# Mutating an antibody Fv against ribosomal protein eL8

Target, large ribosomal subunit protein eL8: MEKSYVKFETPEDVSQKALDLVESSYRTGKVKKGTNEVIKSIERGESKLVVIAEDVNPPEVVYYLPSLCEDKKVPYVYVKKKADLGSKVGIASAASVSIVDYGKNEELYKSIVSALEQIKK

Starting antibody Fv: VH: QVQLVQSGAEVKKPGASVKVSCKAFGYTFTDNSIHWVRQAPGQGLEWVGWILPEYGVTRYAQKFQGRVTMTRDTSISTAYMELSRLRSDDTAVYYCARRSLDEDYGGVSWGQGTMVTVSS VL: DIQMTQSPSSVSASVGDRVTIACQASQYINDYLNWYQQRPGKAPQLLIYKADSLESGVPSRFSGSGSGTDFTLTINSLQPEDFATYYCQQDSDVPYTFGGGTKLEIK

A model of the two together, with the target as the first chain:
Amino acid sequence: MEKSYVKFETPEDVSQKALDLVESSYRTGKVKKGTNEVIKSIERGESKLVVIAEDVNPPEVVYYLPSLCEDKKVPYVYVKKKADLGSKVGIASAASVSIVDYGKNEELYKSIVSALEQIKK
Amino acid sequence: QVQLVQSGAEVKKPGASVKVSCKAFGYTFTDNSIHWVRQAPGQGLEWVGWILPEYGVTRYAQKFQGRVTMTRDTSISTAYMELSRLRSDDTAVYYCARRSLDEDYGGVSWGQGTMVTVSS
Amino acid sequence: DIQMTQSPSSVSASVGDRVTIACQASQYINDYLNWYQQRPGKAPQLLIYKADSLESGVPSRFSGSGSGTDFTLTINSLQPEDFATYYCQQDSDVPYTFGGGTKLEIK
Repeated sequence: MEKSYVKFETPEDVSQKALDLVESSYRTGKVKKGTNEVIKSIERGESKLVVIAEDVNPPEVVYYLPSLCEDKKVPYVYVKKKADLGSKVGIASAASVSIVDYGKNEELYKSIVSALEQIKK
Repeated sequence: QVQLVQSGAEVKKPGASVKVSCKAFGYTFTDNSIHWVRQAPGQGLEWVGWILPEYGVTRYAQKFQGRVTMTRDTSISTAYMELSRLRSDDTAVYYCARRSLDEDYGGVSWGQGTMVTVSS
Repeated sequence: DIQMTQSPSSVSASVGDRVTIACQASQYINDYLNWYQQRPGKAPQLLIYKADSLESGVPSRFSGSGSGTDFTLTINSLQPEDFATYYCQQDSDVPYTFGGGTKLEIK
């Protein structure tokens, strides 16, 4: 059973692409980690994609993110485990990550966004 | 030492509104969520909603959506719950509770409760 | 909404007895379950969080167990101050619903 902040089912291949993009953007671009920094990046118009873990507890840590992303027209996507997300940005776990600059990974980024647009239809 | 101090008892007529305050002591107000829970006389506990004081973000139980507003004033470490269009079945003790956002630690502390009586 | 079913609704016991209280969730909640004690006229107090973790200052005669959908609060060697109402609450997802309560009375 999904948590209520999980607004749609993300196919596993899309989640894996999101993890790959987070990792490559961490290395060659710019990412924000930690809920406060993620929120700030969305509000400032800097965020290109927000990645949210599905196993966050307490859920109020990330509960606001889907609504904020929708309001600011920022794409967002889910991954199953905060531990997997954290490992891509050099920490034990991360509830969410914001990709501010995907660097040379534009094609992977566009693939994810295209898939998300199909899911929302 | 964590302490939540709530405003005093209220008596209201149906159709009115009530605003209950909850002042926090002994912890960093903006690093914890505040939940509101009510208990009708002789009944169990019912979750009303929460507020994240840092950003003022709220979530309400569906049955209260449209009638409840939760706010806060971070300068005085105080959360508020306002319930409008009161009915007699809104008669209850209303509690605020602070909850730690770190799942590895407890940290649920309750206010003393505020009795709200709605009578015609 | 996640429904929490508590049983029994009341229990009579003597000082020194062992009491168990059950709580069932209508769906999987992992170990995101809290237990509270409420004495008459008082606010609830946290006893157990995350199914089996004892809150600071709570006597070791209280213990919690379970995961998934089935949870138990156990009170070993009841003391006079333990006669109260006990509630479970899931905090896996909103709304953070409570069980109906179990009133523990002196036999």

H: and L: mark the antibody's heavy and light chains, each numbered sequentially, and residues without a prefix belong to the target. All structures and effects on binding are computed, and none has been tested experimentally.

The site spans a loop carrying Asn57 and Pro58 and the helical residues Pro59, Glu60, Val61, Tyr63 and Tyr64. In the starting design, Glu60 accepts hydrogen bonds from H:Ser33, H:His35 and L:Tyr96 and forms a salt bridge with H:Arg99, while H:Trp50, H:Leu52 and H:Leu101 pack around it. Nearby, Tyr63 meets H:Trp50, H:Arg59 and L:Val94.

Farther out, H:Tyr55 rests on Ile39, in a helical stretch that includes Asn36, Lys40 and Glu43. H:Glu103 pairs with Lys82, and CDR-L3 reaches Lys3 and Ser4 near the target's N-terminus. Each mutant is made from, and compared with, the parent, meaning the best design so far.

## H:H35D/H:W50Q/H:L101I/L:S92D

This mutant ranks lower than the starting design. In the parent, H:His35, H:Trp50 and H:Leu101 all contact Glu60, and L:Ser92 bonds to Lys3 through its backbone. The mutant cannot be placed reliably, so its contacts are unknown. Putting an aspartate beside Glu60 plausibly causes repulsion, though no single mutation can be blamed.

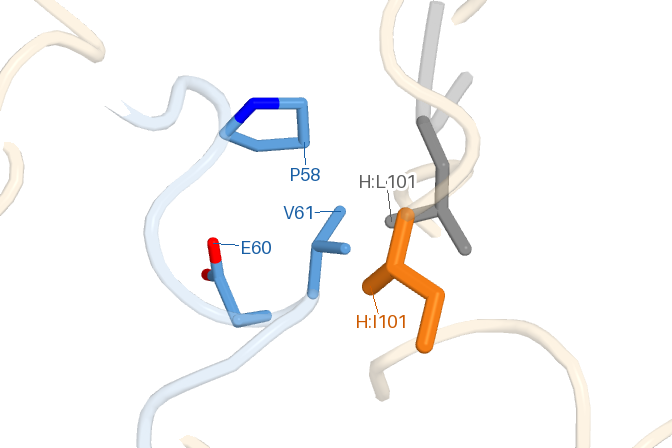
H:L101I is shown with Pro58, Glu60 and Val61, the old side chain in gray, the new one in orange and target residues in blue. Only one of the repeated predictions is pictured each time, with dashes for its possible hydrogen bonds; the text counts only contacts that most of the models share.

## H:R59T

The predicted effect of H:R59T is positive, and this mutant becomes the parent. Arginine both packs against Tyr63 and hydrogen-bonds to it. Threonine keeps only the packing, while H:Leu52 gains contact with Tyr64. The hydrogen bond appears dispensable, and the benefit may come from how CDR-H2 settles against the tyrosines.

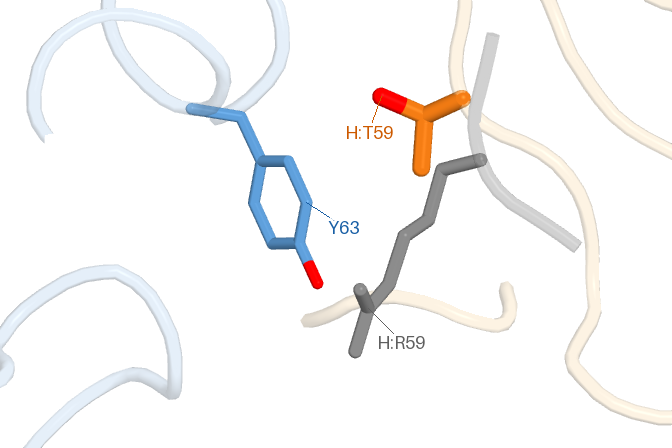
H:R59T is shown beside Tyr63.

## H:T59S/H:R99Y/H:S100N/L:Y32W

Together these mutations give a large predicted loss, with no dependable model of the complex. Tyrosine cannot reproduce the salt bridge from H:Arg99 to Glu60, which is one likely cause. However, the residues facing Tyr63, Pro58 and Asn57 change at the same time.

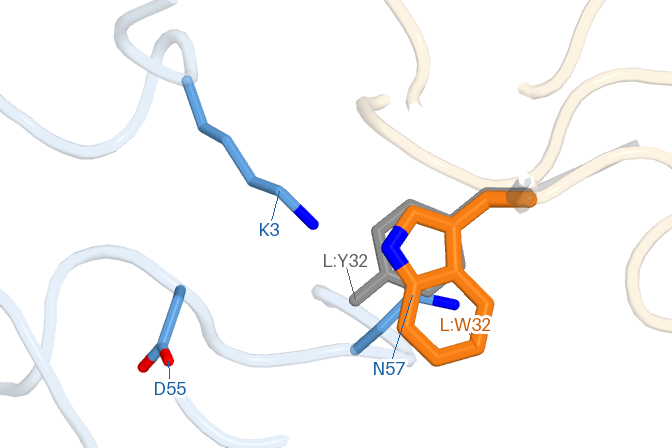
L:Y32W is overlaid on the parent's pose, near Lys3, Asp55 and Asn57.

## H:E54Q

H:E54Q leaves the ranking essentially unchanged and is not kept. Glutamate and glutamine both only graze Asn36, so the charge at this position seems to matter little in this parent.

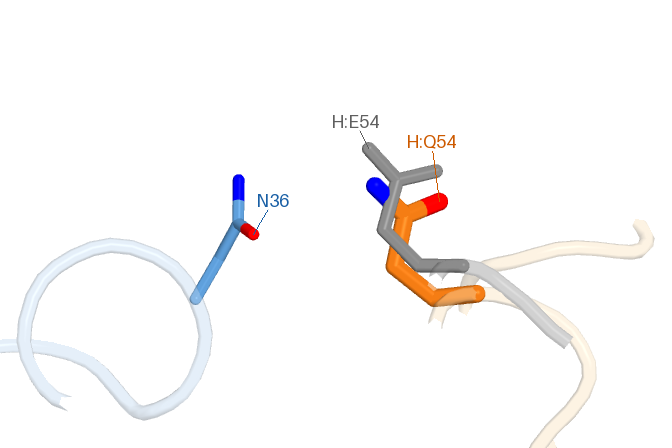
H:E54Q is shown next to Asn36.

## H:L52H/H:E103V/L:D93W/L:V94M

This combination is predicted to bind far worse, and its placement is uncertain. Valine removes the charge with which H:Glu103 pairs with Lys82, and bulky tryptophan replaces L:Asp93, a hydrogen-bond partner of Ser4. Either could hurt, as could disturbing H:Leu52 against Glu60 and Tyr64, or L:Val94 against Tyr63.

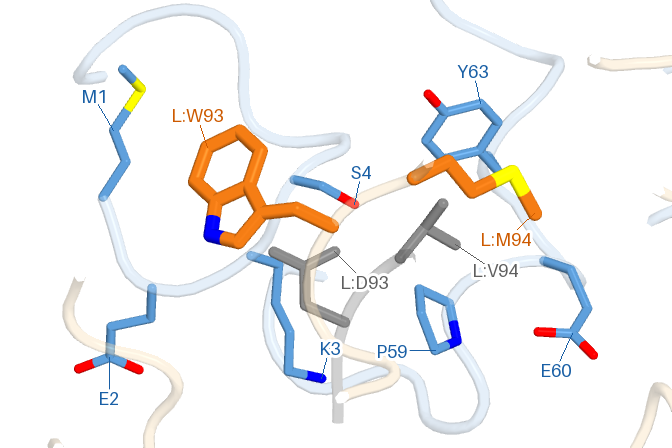
L:D93W/L:V94M appears with Met1 through Ser4, Pro59, Glu60 and Tyr63.

## H:E103N/L:D91E/L:S92E/L:Y96N

By the model, this mutant is less likely to bind. L:Glu92 gains a salt bridge to Lys3, and L:Glu91 stays marginal. But L:Asn96 loses the tyrosine's hold on Pro59 and Glu60, H:Asn103 loses the pairing with Lys82, and H:Arg99 no longer bridges to Glu60. A new peripheral ion pair apparently cannot offset these losses.

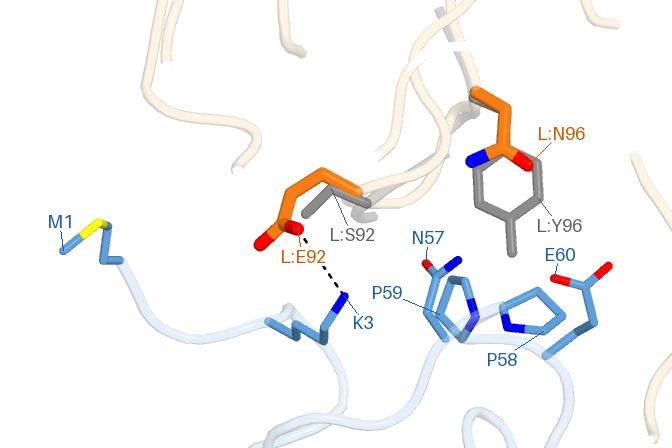
L:S92E/L:Y96N is shown with Met1, Lys3 and Asn57 through Glu60.

## L:S92D

On its own, L:S92D ranks about level with the parent, which stays. Aspartate retains the backbone hydrogen bond to Lys3 and adds a salt bridge, while H:Leu52 loses contact with Glu60. An added ion pair need not help, perhaps because both charges must give up some water to form it.

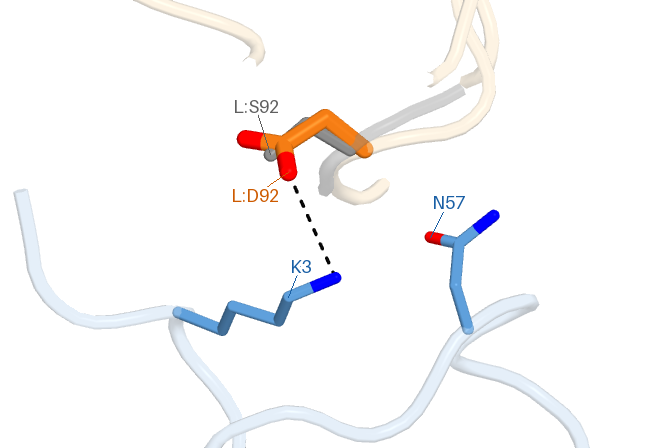
L:S92D is shown with Lys3 and Asn57.

## H:W50D/H:L101T/L:Y28W/L:Y96K

The predicted effect of this set is strongly negative, and no trustworthy structure emerges. In the parent, H:Trp50, H:Leu101 and L:Tyr96 enclose Glu60 and its neighbors, whereas L:Tyr28 makes no consistent contact. Replacing that enclosure with polar and charged side chains probably dismantles the central packing.

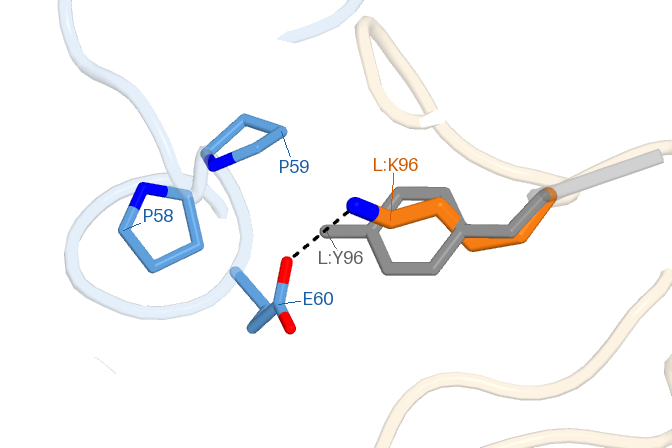
L:Y96K is shown by Pro58, Pro59 and Glu60.

## H:T59W

H:T59W brings neither a predicted gain nor a loss, so threonine remains. Tryptophan keeps the packing against Tyr63 and adds a hydrogen bond. Meanwhile H:Leu52 leaves Tyr64, H:Leu101 leaves Pro58 and H:Arg99 loses its bridge to Glu60, so the changes may cancel.

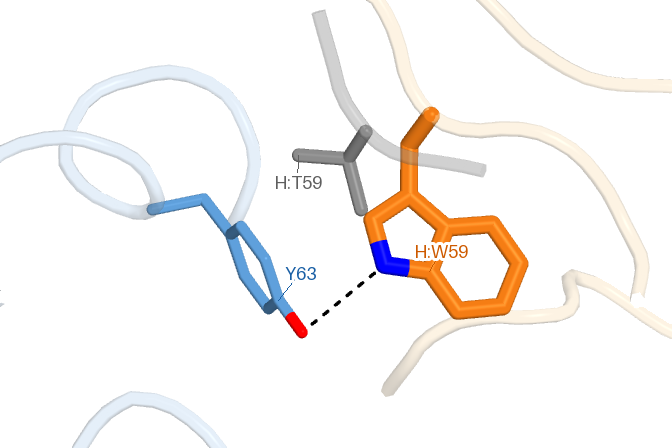
H:T59W is shown against Tyr63.

## H:L52I/H:E103D/L:D31E/L:D93N

This mutant ranks far lower, although every substitution is chemically conservative. Its contacts cannot be read with confidence. L:Asp31 has no stable partner in the parent, so the likelier causes are altered shape at H:Leu52, shorter reach toward Lys82, or the missing charge beside Lys3 and Ser4.

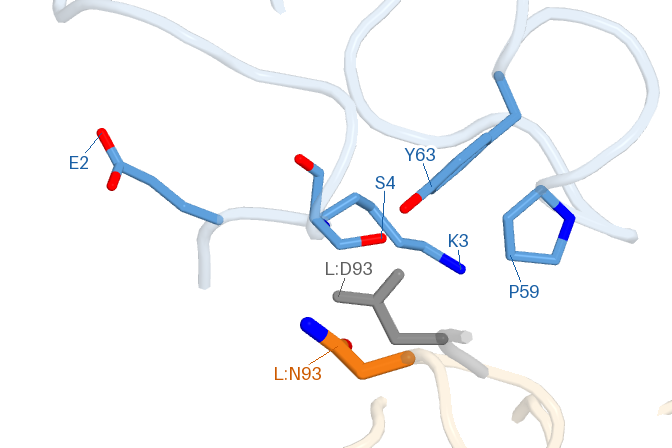
L:D93N appears with Glu2, Lys3, Ser4, Pro59 and Tyr63.

## H:L52H/H:E103D/L:D91T/L:D93S

A large predicted loss follows these mutations, and the binding geometry is unresolved. H:Leu52, H:Glu103 and L:Asp93 have now changed together in three mutants, all ranking far lower. At least one of them probably matters, but these combinations cannot say which.

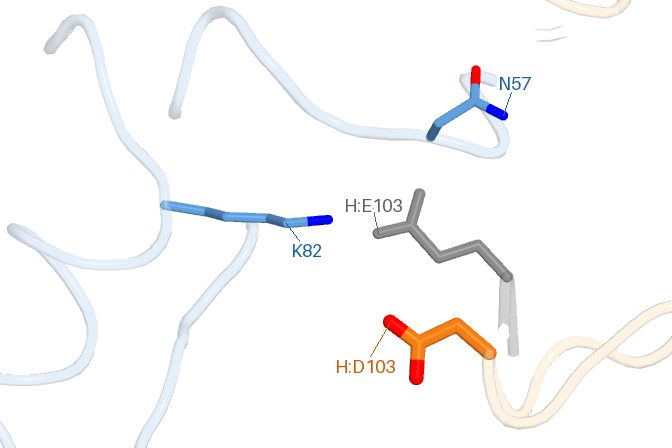
H:E103D is superimposed on the parent's pose, beside Asn57 and Lys82.

## H:E54Q/H:Y55R/H:T59K/L:Y32R

This mutant is predicted to bind far better, and all four mutations pass into the new parent. H:Arg55 keeps the tyrosine's contact with Ile39 and adds a salt bridge to Glu43. Arginine suits such a patch, having a hydrocarbon stem for packing and a charged tip for pairing.

H:Lys59 packs against Tyr63 and hydrogen-bonds to it, L:Arg32 takes over the contact with Asn57, and H:Gln54 still only brushes Asn36. Elsewhere, H:Glu103 gains packing and a hydrogen bond with Asn57, and L:Gln27 meets Met1, while H:Leu52 releases Tyr64 and H:Leu101 releases Pro58. The credit belongs to the set as a whole.

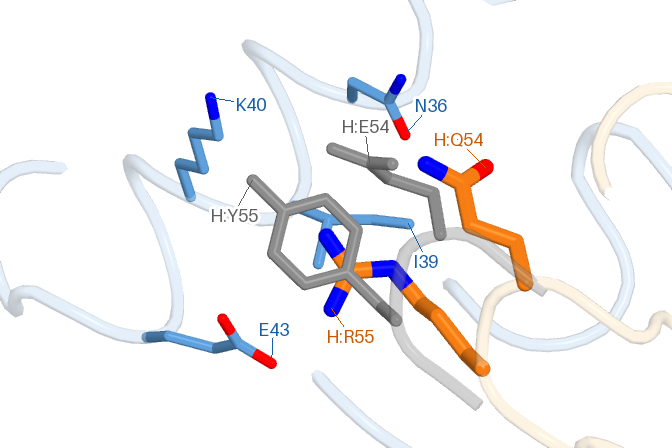
H:E54Q/H:Y55R is shown with Asn36, Ile39, Lys40 and Glu43.

## L:R32K

With L:R32K, the model finds binding much less likely. Lysine still lies against Asn57, but the hydrogen bond from H:Glu103 to Asn57 disappears, as does the L:Gln27 contact with Met1. Positive charge alone seems insufficient, and arginine's broad guanidinium group may help organize its neighbors.

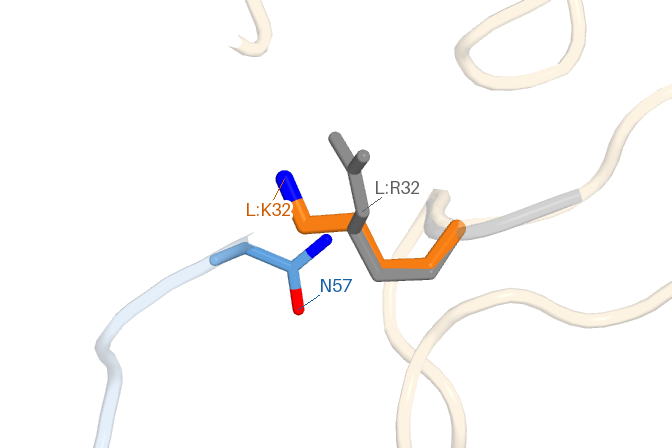
L:R32K is shown beside Asn57.

## H:W50E

H:W50E ranks lower than the parent. Tryptophan packs against Glu60 and Tyr63. Glutamate still touches Glu60 and hydrogen-bonds to Tyr63, but it brings like charges together, and the bonds from H:His35 to Glu60 and H:Glu103 to Asn57 are lost. Repulsion and the missing ring probably outweigh new packing elsewhere.

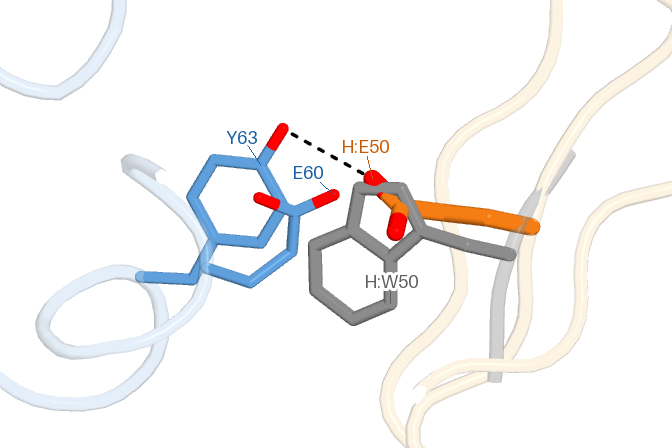
H:W50E is shown with Glu60 and Tyr63.

## H:E103N

H:E103N produces a predicted loss. Asparagine stays against Asn57 but gives up both the hydrogen bond to it and the salt bridge to Lys82. Changing this position alone supports what the combinations suggested, that glutamate's charge, and possibly its length, is useful here.

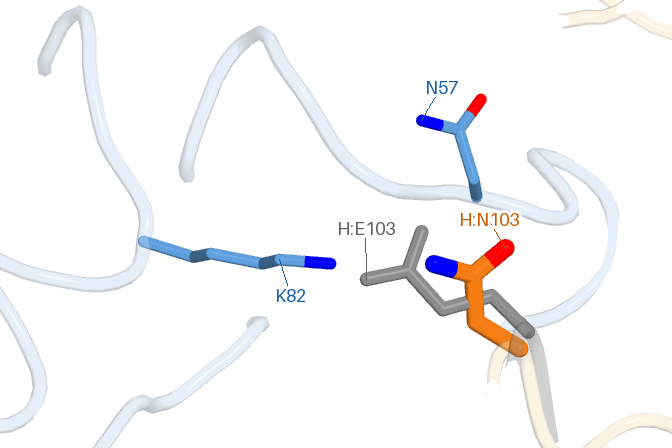
H:E103N appears with Asn57 and Lys82.

## H:R55I

The predicted effect of H:R55I is negative. Isoleucine keeps contact with Ile39 and adds Tyr64, but it cannot pair with Glu43, and L:Gln27 slips off Met1. Extra packing by H:Ser33 and H:Leu52 does not compensate, which suggests that the Glu43 salt bridge contributes.

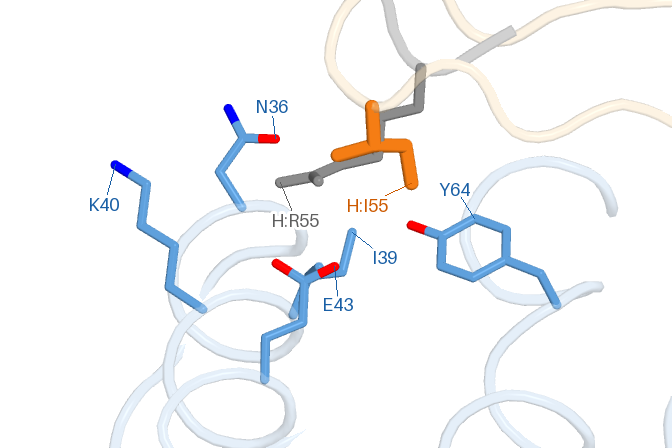
H:R55I is shown among Asn36, Ile39, Lys40, Glu43 and Tyr64.

## H:R99Q

H:R99Q is predicted to bind far worse. Arginine lies against Pro58 and pairs with Glu60, whereas the shorter, neutral glutamine makes no lasting contact. The H:T59W mutant lost the same salt bridge without a net penalty, so arginine's bulk and nearby charge may matter beyond that particular bond.

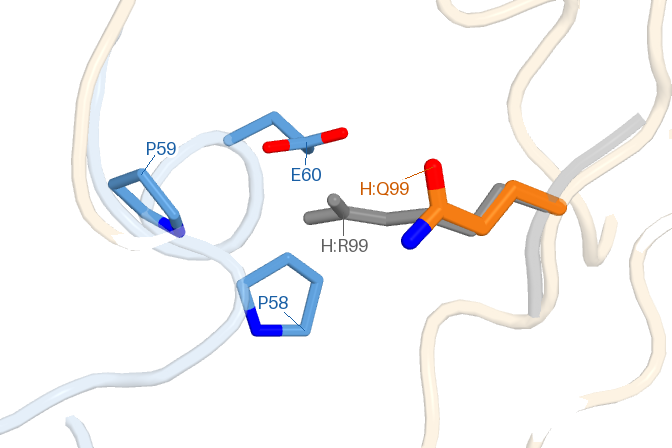
H:R99Q is shown with Pro58, Pro59 and Glu60.

## The final design and what the target wants

The best design overall carries H:E54Q/H:Y55R/H:R59K/L:Y32R relative to the start. It ranks far higher than the starting design, and its interface is predicted with moderate confidence.

Final sequence: VH: QVQLVQSGAEVKKPGASVKVSCKAFGYTFTDNSIHWVRQAPGQGLEWVGWILPQRGVTKYAQKFQGRVTMTRDTSISTAYMELSRLRSDDTAVYYCARRSLDEDYGGVSWGQGTMVTVSS VL: DIQMTQSPSSVSASVGDRVTIACQASQYINDRLNWYQQRPGKAPQLLIYKADSLESGVPSRFSGSGSGTDFTLTINSLQPEDFATYYCQQDSDVPYTFGGGTKLEIK

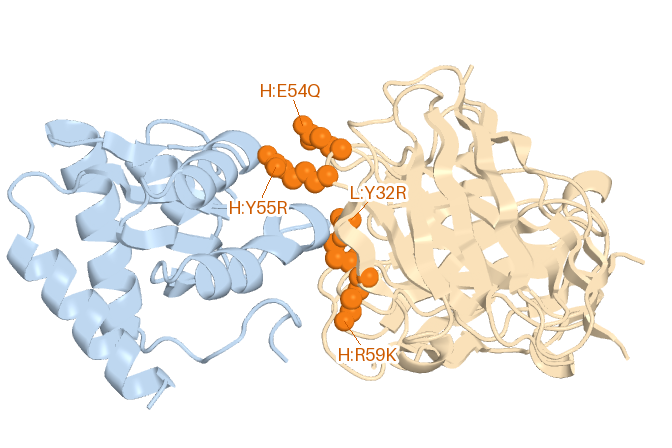
The final complex is shown with the target in pale blue, the antibody in pale orange and side chains that differ from the start as orange spheres.

The predictions favor a pocket that gives Glu60 a positive charge from H:Arg99, hydrogen bonds from H:Ser33, H:His35 and L:Tyr96, and aromatic or aliphatic walls from H:Trp50, H:Leu52 and H:Leu101. Single mutations support H:Arg99 and H:Trp50, while the case for the others rests on contacts or combined mutations.

Around the pocket, they favor H:Arg55 to span Ile39 and Glu43, H:Glu103 to link Asn57 and Lys82, and L:Arg32 against Asn57. L:Asp93 is probably worth keeping for Ser4. The positions of H:Gln54, H:Lys59 and L:Ser92 appear more tolerant.

The predictions argue against placing an acid beside Glu60, stripping the aromatic rings around it, or neutralizing the charged partners of Glu43, Glu60 and Lys82. Even conservative swaps deserve caution, particularly lysine in place of L:Arg32.